The target is a MarR family winged helix-turn-helix transcriptional regulator from Ferrovibrio sp.

Target sequence: MKADLALLLKQAERLIDTQLVSVLREDDLSAEEWRVLHILSDGTGRSMSELAAEAVFNLPALSKLVDRLVSRALLFRAPDQADRRKVLVFVSDRGLSLHRRLKPDVEASSEAFLANVSHNRMEQLIRLLNGFIRDTRPSRSDRT

Starting binder sequence: SMSVISQFKKDIIESLKTLGFPEAEEVEKMGDEEFVDYFAKAAAGNLEGLSSGYYAQNLYFMYLHMFRQYKKKYPDNEELKKLEELIEEYR

All structures and binding effects here are model predictions, and experiments might show something different.

## Variant 1: Gly53 to Ala

Replacing the binder's Gly53 with Ala left predicted binding essentially unchanged. Neither residue made steady contact with the target from this loop position, and the added methyl group appeared to be tolerated. The starting design remained the parent sequence.

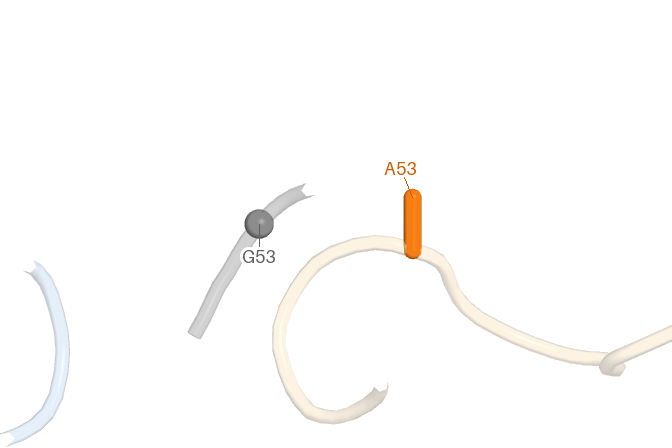
Gly53 to Ala, with the old binder overlaid on the new pose, the old residue in gray and the new in orange; target residues, blue in the close-ups, are too distant to appear here. Here and below, any dashes link polar atoms that lie close in one sampled model; the text follows the consensus of the predictions, so the two can differ.

## Variant 2: Met62 to Ser

The predicted effect of Met62 to Ser, in the binder's helix 4, was strongly negative. Met had packed against Ala78 on a target strand, whereas Ser only grazed target Phe76, Arg77 and Ala78. Binder Leu19 picked up contact with Ala78, but this apparently could not make up for losing a long, nonpolar side chain. Met62 stayed.

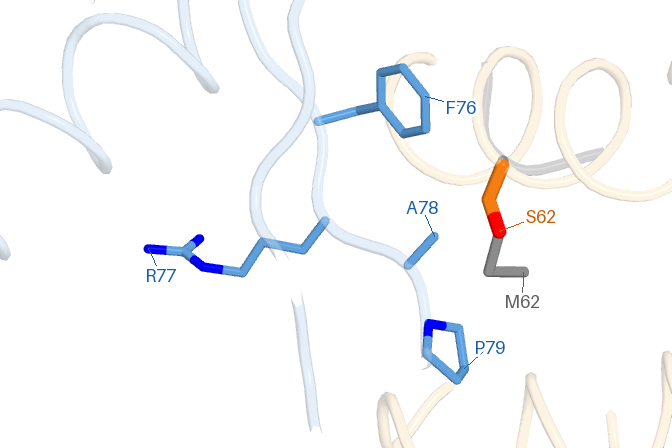
Met62 to Ser, with target Phe76, Arg77, Ala78 and Pro79.

## Variant 3: Asn58 to Gln

With Asn58 to Gln in helix 4, the binder was predicted to bind more weakly. Both amides packed against target Phe76 and hydrogen-bonded to the backbone of target Arg77, so the contacts did not explain the difference. The longer, more flexible Gln may have paid more to hold the same bond. Asn58 was retained.

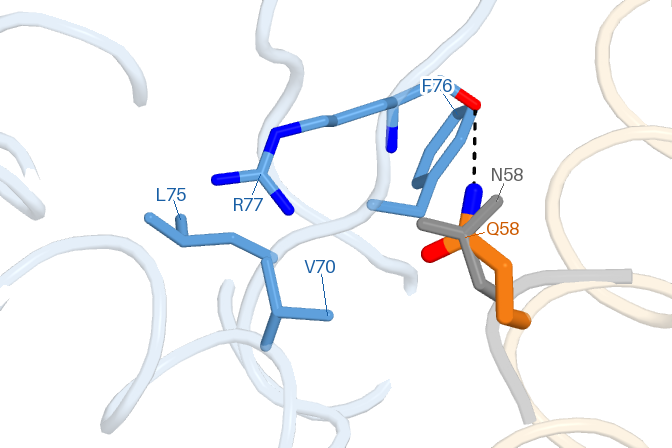
Asn58 to Gln, with target Val70, Leu75, Phe76 and Arg77.

## Variant 4: Thr18 to Glu

Thr18 to Glu, in the binder's helix 1, had a negative predicted effect. Thr had rested on target Pro79 and hydrogen-bonded to the backbone of target Arg84. Glu gave up both interactions and lay against target Arg84 and Arg85 without forming a salt bridge. A compact side chain seemed to suit this spot better than a long acidic one, despite the positive charges nearby. The replacement was dropped.

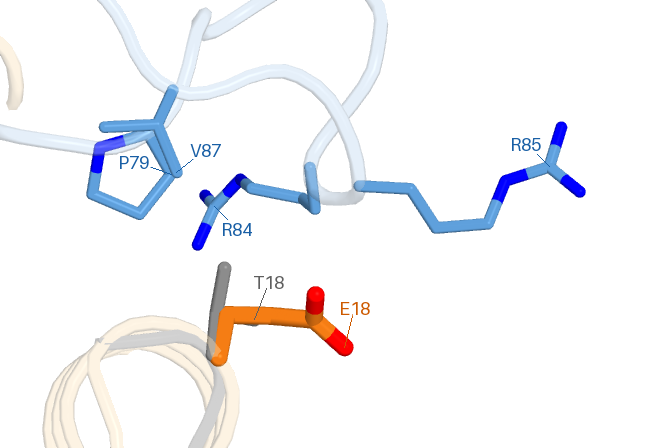
Thr18 to Glu, with target Pro79, Arg84, Arg85 and Val87.

## Variant 5: Asp11 to Gly

Predicted binding was about the same after Asp11 to Gly in helix 1. Asp had packed against target Arg84 and formed a salt bridge with it, while Gly hardly reached that loop residue. The bridge therefore seemed to add little, as is common for charge pairs that compete with water. The parent sequence kept Asp11.

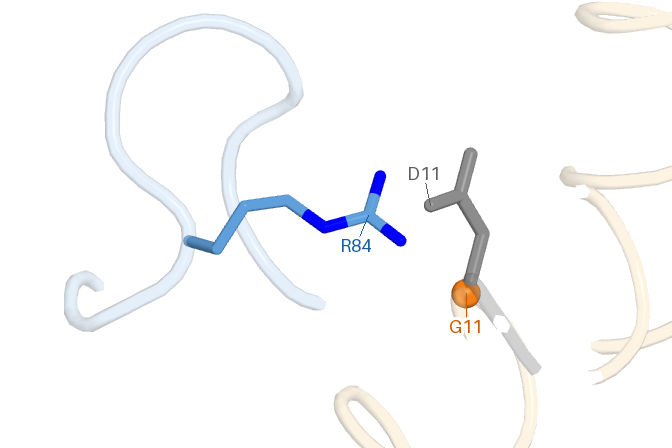
Asp11 to Gly, with target Arg84.

## Variant 6: Phe61 to Ile

The variant carrying Phe61 to Ile in helix 4 was predicted to bind much more weakly. The Phe ring had lain against target Ala73, Phe76 and Ser92. With Ile, the binder could not be placed reliably, so no new contacts could be assigned. Ile branches close to the backbone and may have fitted this surface poorly. It was not adopted.

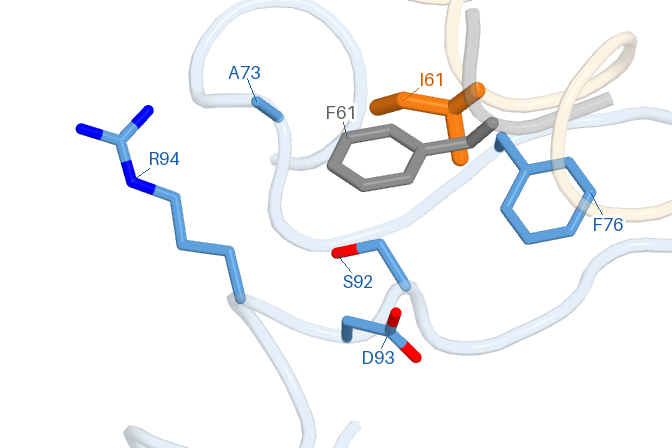
Phe61 to Ile, with target Ala73, Phe76, Ser92, Asp93 and Arg94.

## Variant 7: Ser15 to Ile

Changing Ser15 to Ile in helix 1 gave a negative predicted effect. Ile touched target Pro79 as Ser had, and binder Met66 also came into contact with that proline. However, binder Thr18 lost its packing on Pro79 and its hydrogen bond to the backbone of target Arg84. The added bulk probably disturbed how this helix sat on the target. Ser15 remained.

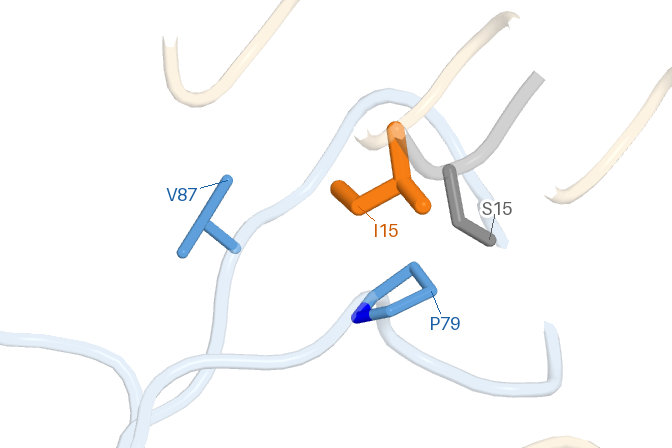
Ser15 to Ile, with target Pro79 and Val87.

## Variant 8: Arg68 to Asn

Arg68 to Asn, in helix 4, was neutral for predicted binding. Arg had formed a salt bridge with Asp93 on a target helix, and the shorter, uncharged Asn made no lasting contact. This charge pair also looked dispensable, although with no gain from removing it the parent sequence stood.

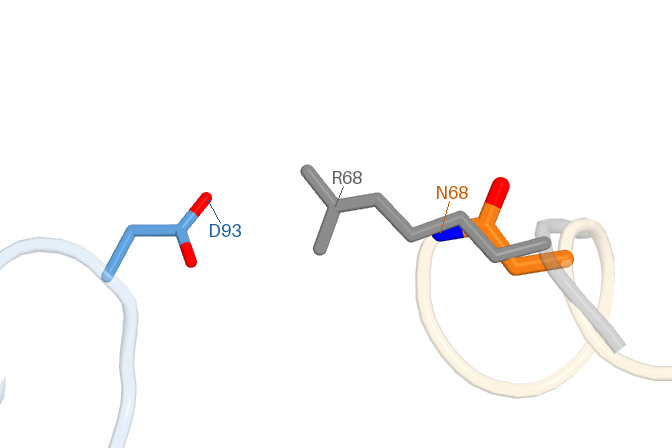
Arg68 to Asn, with target Asp93.

## Variant 9: Tyr54 to Lys

After Tyr54 to Lys, in a binder loop, the design was predicted to bind more tightly. Tyr had packed against Val70 and Ser71 on a target helix, while Lys had no stable contact with the target. No new interaction accounted for the gain, though removing the ring may have relieved an awkward fit. This variant became the parent sequence.

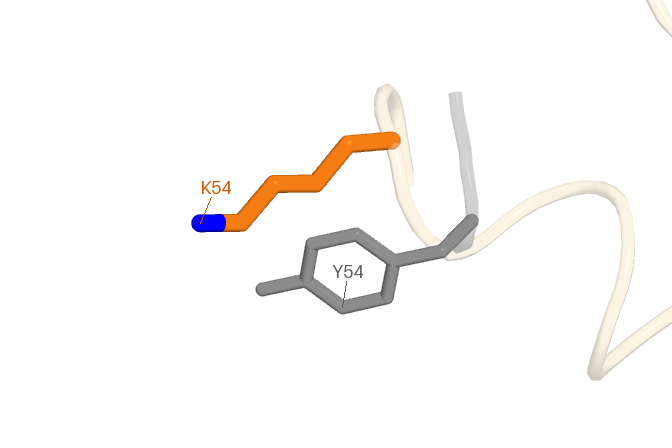
Tyr54 to Lys, with the old binder overlaid on the new pose and no target residue near enough to show.

## Variant 10: Glu14 to Asp

Shortening Glu14 to Asp in helix 1 made no appreciable difference to predicted binding. Glu had packed against target Arg84 and paired with its charge. Asp kept the negative charge but made no persistent contact, presumably for lack of reach. Losing the bridge seemed to cost little, and the parent sequence, with Lys54, was left as it was.

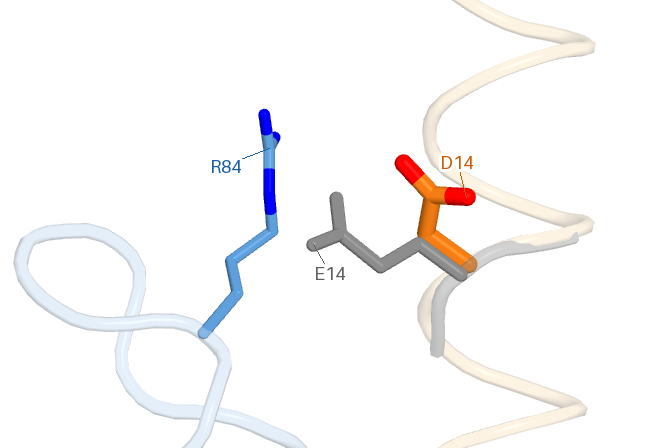
Glu14 to Asp, with target Arg84.

## Variant 11: Gln57 to Asn

For Gln57 to Asn in helix 4, the predicted effect was positive. Asn preserved the packing against target Ala73 and added a hydrogen bond to the backbone of target Ser71. Next to it, binder Asn58 gained packing against target Arg77. The shorter side chain probably placed its amide at a better distance from the target backbone and let this part of the helix sit closer. Asn57 joined Lys54 in the parent sequence.

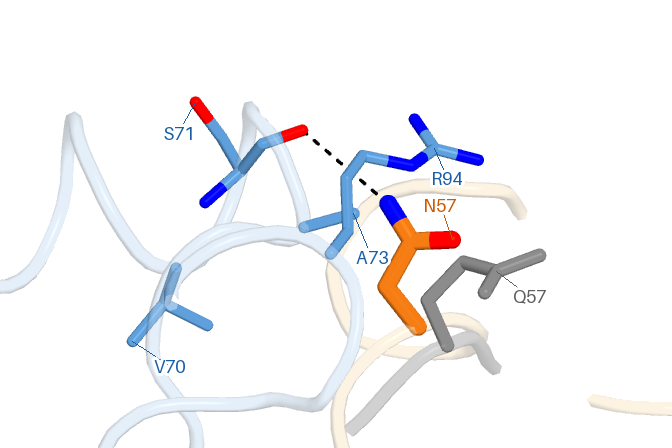
Gln57 to Asn, with target Val70, Ser71, Ala73 and Arg94.

## Variant 12: Met62 to Asn

Met62 to Asn produced a variant predicted to bind far more weakly. In place of Met's packing on target Ala78, Asn merely brushed the target from Phe76 to Pro79. Binder Asn57 also lost its hydrogen bond to target Ser71, and binder Asp11 its packing on target Arg84. As with Ser, a shorter polar residue apparently could not fill Met's place, and here the disturbance spread to both contacting helices. Met62 was kept.

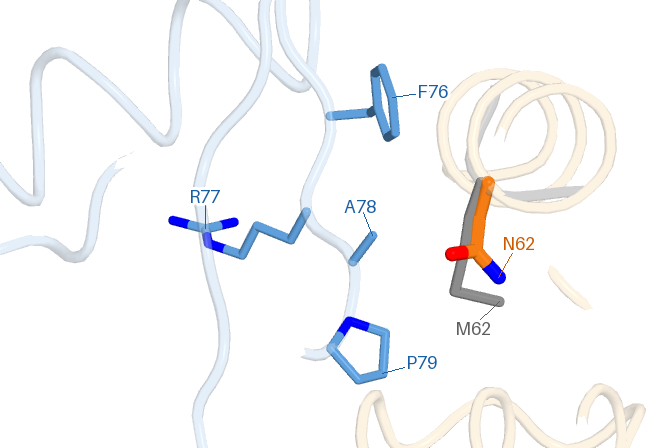
Met62 to Asn, with target Phe76, Arg77, Ala78 and Pro79.

## Variant 13: Phe61 to Asn

The binder with Phe61 to Asn was predicted to bind more tightly. Asn still packed against target Phe76 and Ser92 but no longer touched target Ala73. Elsewhere, binder Glu14 regained a salt bridge with target Arg84, although that bridge had seemed to matter little.

The contacts offered no clear reason for the gain. Shape may have counted for more than hydrophobicity, since Phe and Asn both have a methylene followed by a flat group, unlike the branched Ile. Ile had, however, been tried before the replacements at 54 and 57. Asn61 was carried into the parent sequence.

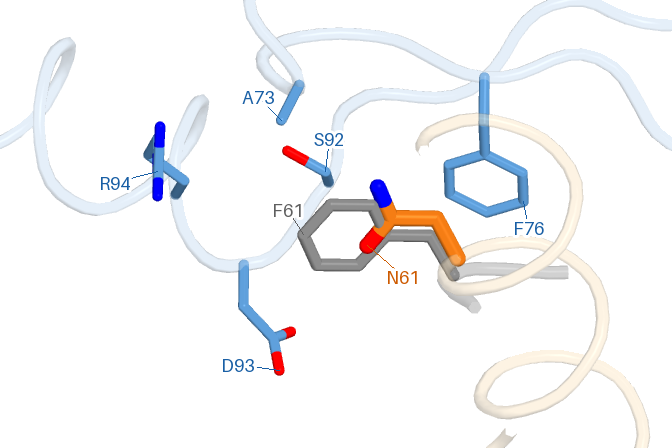
Phe61 to Asn, with target Ala73, Phe76, Ser92, Asp93 and Arg94.

## Variant 14: Leu19 to Phe

A negative predicted effect followed Leu19 to Phe in helix 1. Leu had packed against Arg77 and Val87 on the target's strands, and Phe extended that contact to target Ala78 and Pro79. Binder Met62 also reached Pro79, while binder Thr18 lost touch with it. The ring may have crowded its neighbors, so that touching more of the target did not mean fitting it better. Leu19 stayed.

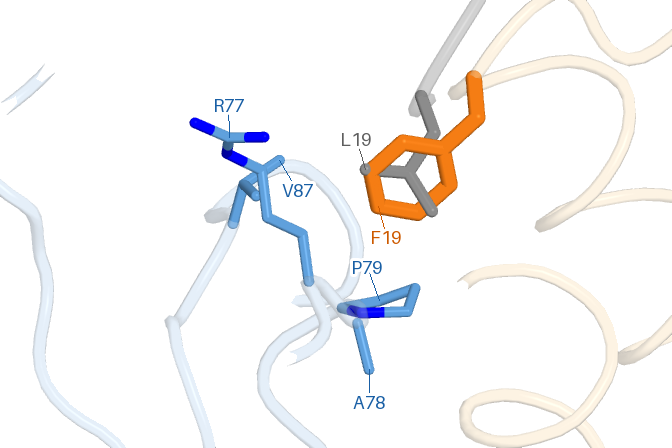
Leu19 to Phe, with target Arg77, Ala78, Pro79 and Val87.

## Variant 15: Gly53 to Ala

Gly53 to Ala, now made alongside Lys54, Asn57 and Asn61, again had no clear predicted effect. Neither Gly nor Ala engaged the target, so the nearby replacements had apparently not drawn this loop position into the interface. Gly53 was left in place.

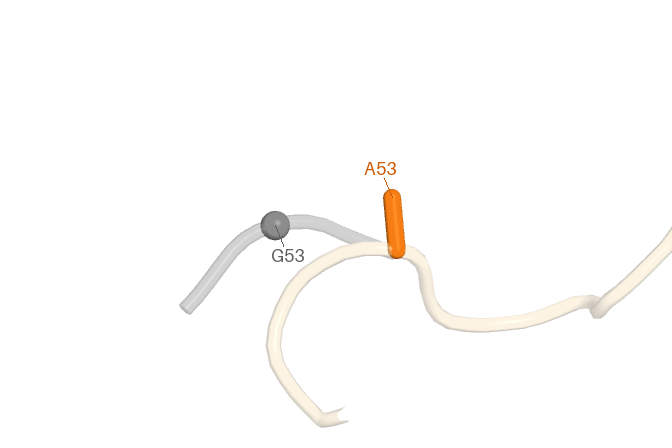
Gly53 to Ala, with no target residue close enough to be drawn.

## Variant 16: Asp11 to Tyr

The predicted effect of Asp11 to Tyr was negligible. Tyr traded the salt bridge with target Arg84 for packing against the same residue. Binder Leu19 shifted from target Val87 toward Ala78 and Pro79, and binder Thr18 lost its contact with Pro79. With both Gly and Tyr tolerated, position 11 appeared to demand neither a particular size nor a charge. The parent sequence did not change.

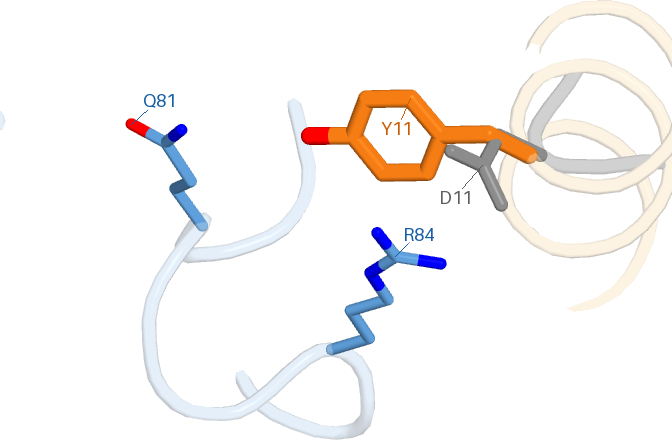
Asp11 to Tyr, with target Gln81 and Arg84.

## Variant 17: Ser15 to Met

With Ser15 to Met, the design was predicted to bind more weakly. Met kept the contact with target Pro79 and reached target Arg84, while binder Leu19 gained contact with Pro79. These additions did not explain the decline. Since branched Ile and flexible Met both fared worse than Ser, the site probably had little room for a large nonpolar side chain. Ser15 was retained.

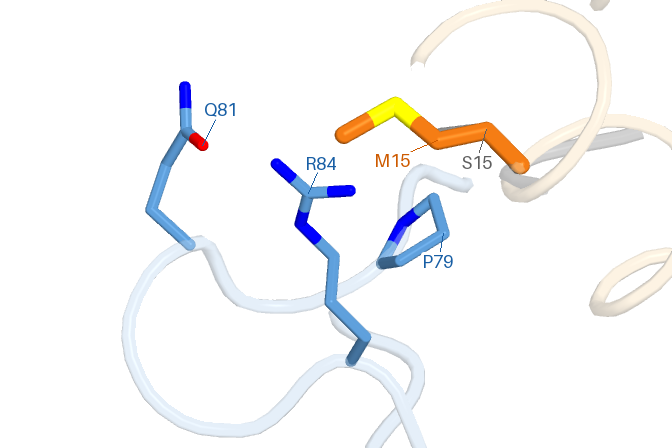
Ser15 to Met, with target Pro79, Gln81 and Arg84.

## Variant 18: Glu14 to Gln

Glu14 to Gln left predicted binding roughly level with the parent sequence. Gln had Glu's length without its charge, and the salt bridge to target Arg84 gave way to no steady contact. Together with the Asp variant, this suggested that the bridge needed both reach and charge but contributed little. Glu14 remained.

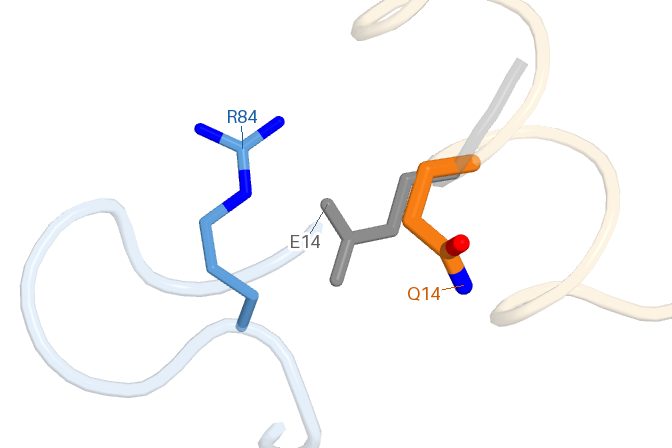
Glu14 to Gln, with target Arg84.

## The resulting design

The best design combined Tyr54 to Lys, Gln57 to Asn and Phe61 to Asn. It was predicted to bind much more tightly than the starting binder, and its interface was modelled with confidence.

Final binder sequence: SMSVISQFKKDIIESLKTLGFPEAEEVEKMGDEEFVDYFAKAAAGNLEGLSSGKYANNLYNMYLHMFRQYKKKYPDNEELKKLEELIEEYR

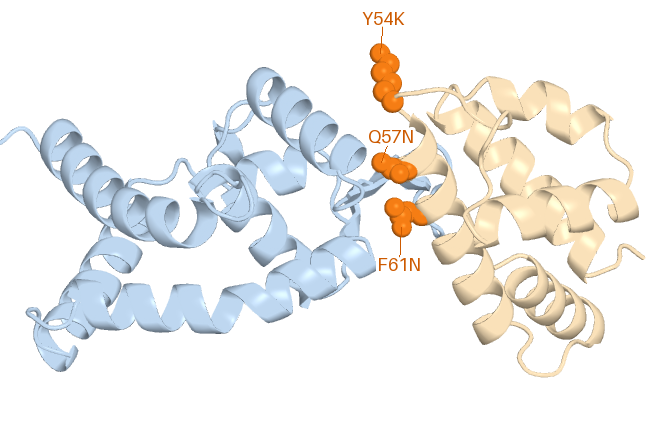
The final complex, with the target in pale blue, the binder in pale orange and the side chains that differ from the start as orange spheres.

## What the predictions favor

The predictions favored a close fit of binder helices 1 and 4 against the target stretch from Phe76 to Pro79. In helix 4, they called for a long nonpolar side chain at 62, with Met resting on target Ala78; Ser and Asn were both very costly. Asn was preferred to Gln at 57 and 58, where it hydrogen-bonded to the backbones of target Ser71 and Arg77, respectively. At 61, against target Phe76 and Ser92, Asn was favored over Phe, and Ile was a residue to avoid. In the preceding loop, Lys was preferred to Tyr at 54 despite making no steady contact, while 53 accepted Gly or Ala.

In helix 1, the predictions favored modest size: Ser15 and Thr18 against target Pro79, and Leu19 against target Arg77 and Val87. Larger replacements at these positions all weakened predicted binding, even when they added contacts.

The salt bridges from binder Asp11 and Glu14 to target Arg84, and from binder Arg68 to target Asp93, could each be lost with little predicted effect, though they were never removed together by replacement. Binder His65, against target Phe76 and Phe90, and binder Gln69, hydrogen-bonded to target Gln81, were never varied, so their importance remained open. Overall, the predictions favored keeping Met62 and the short amides of helix 4 while avoiding extra bulk around target Pro79.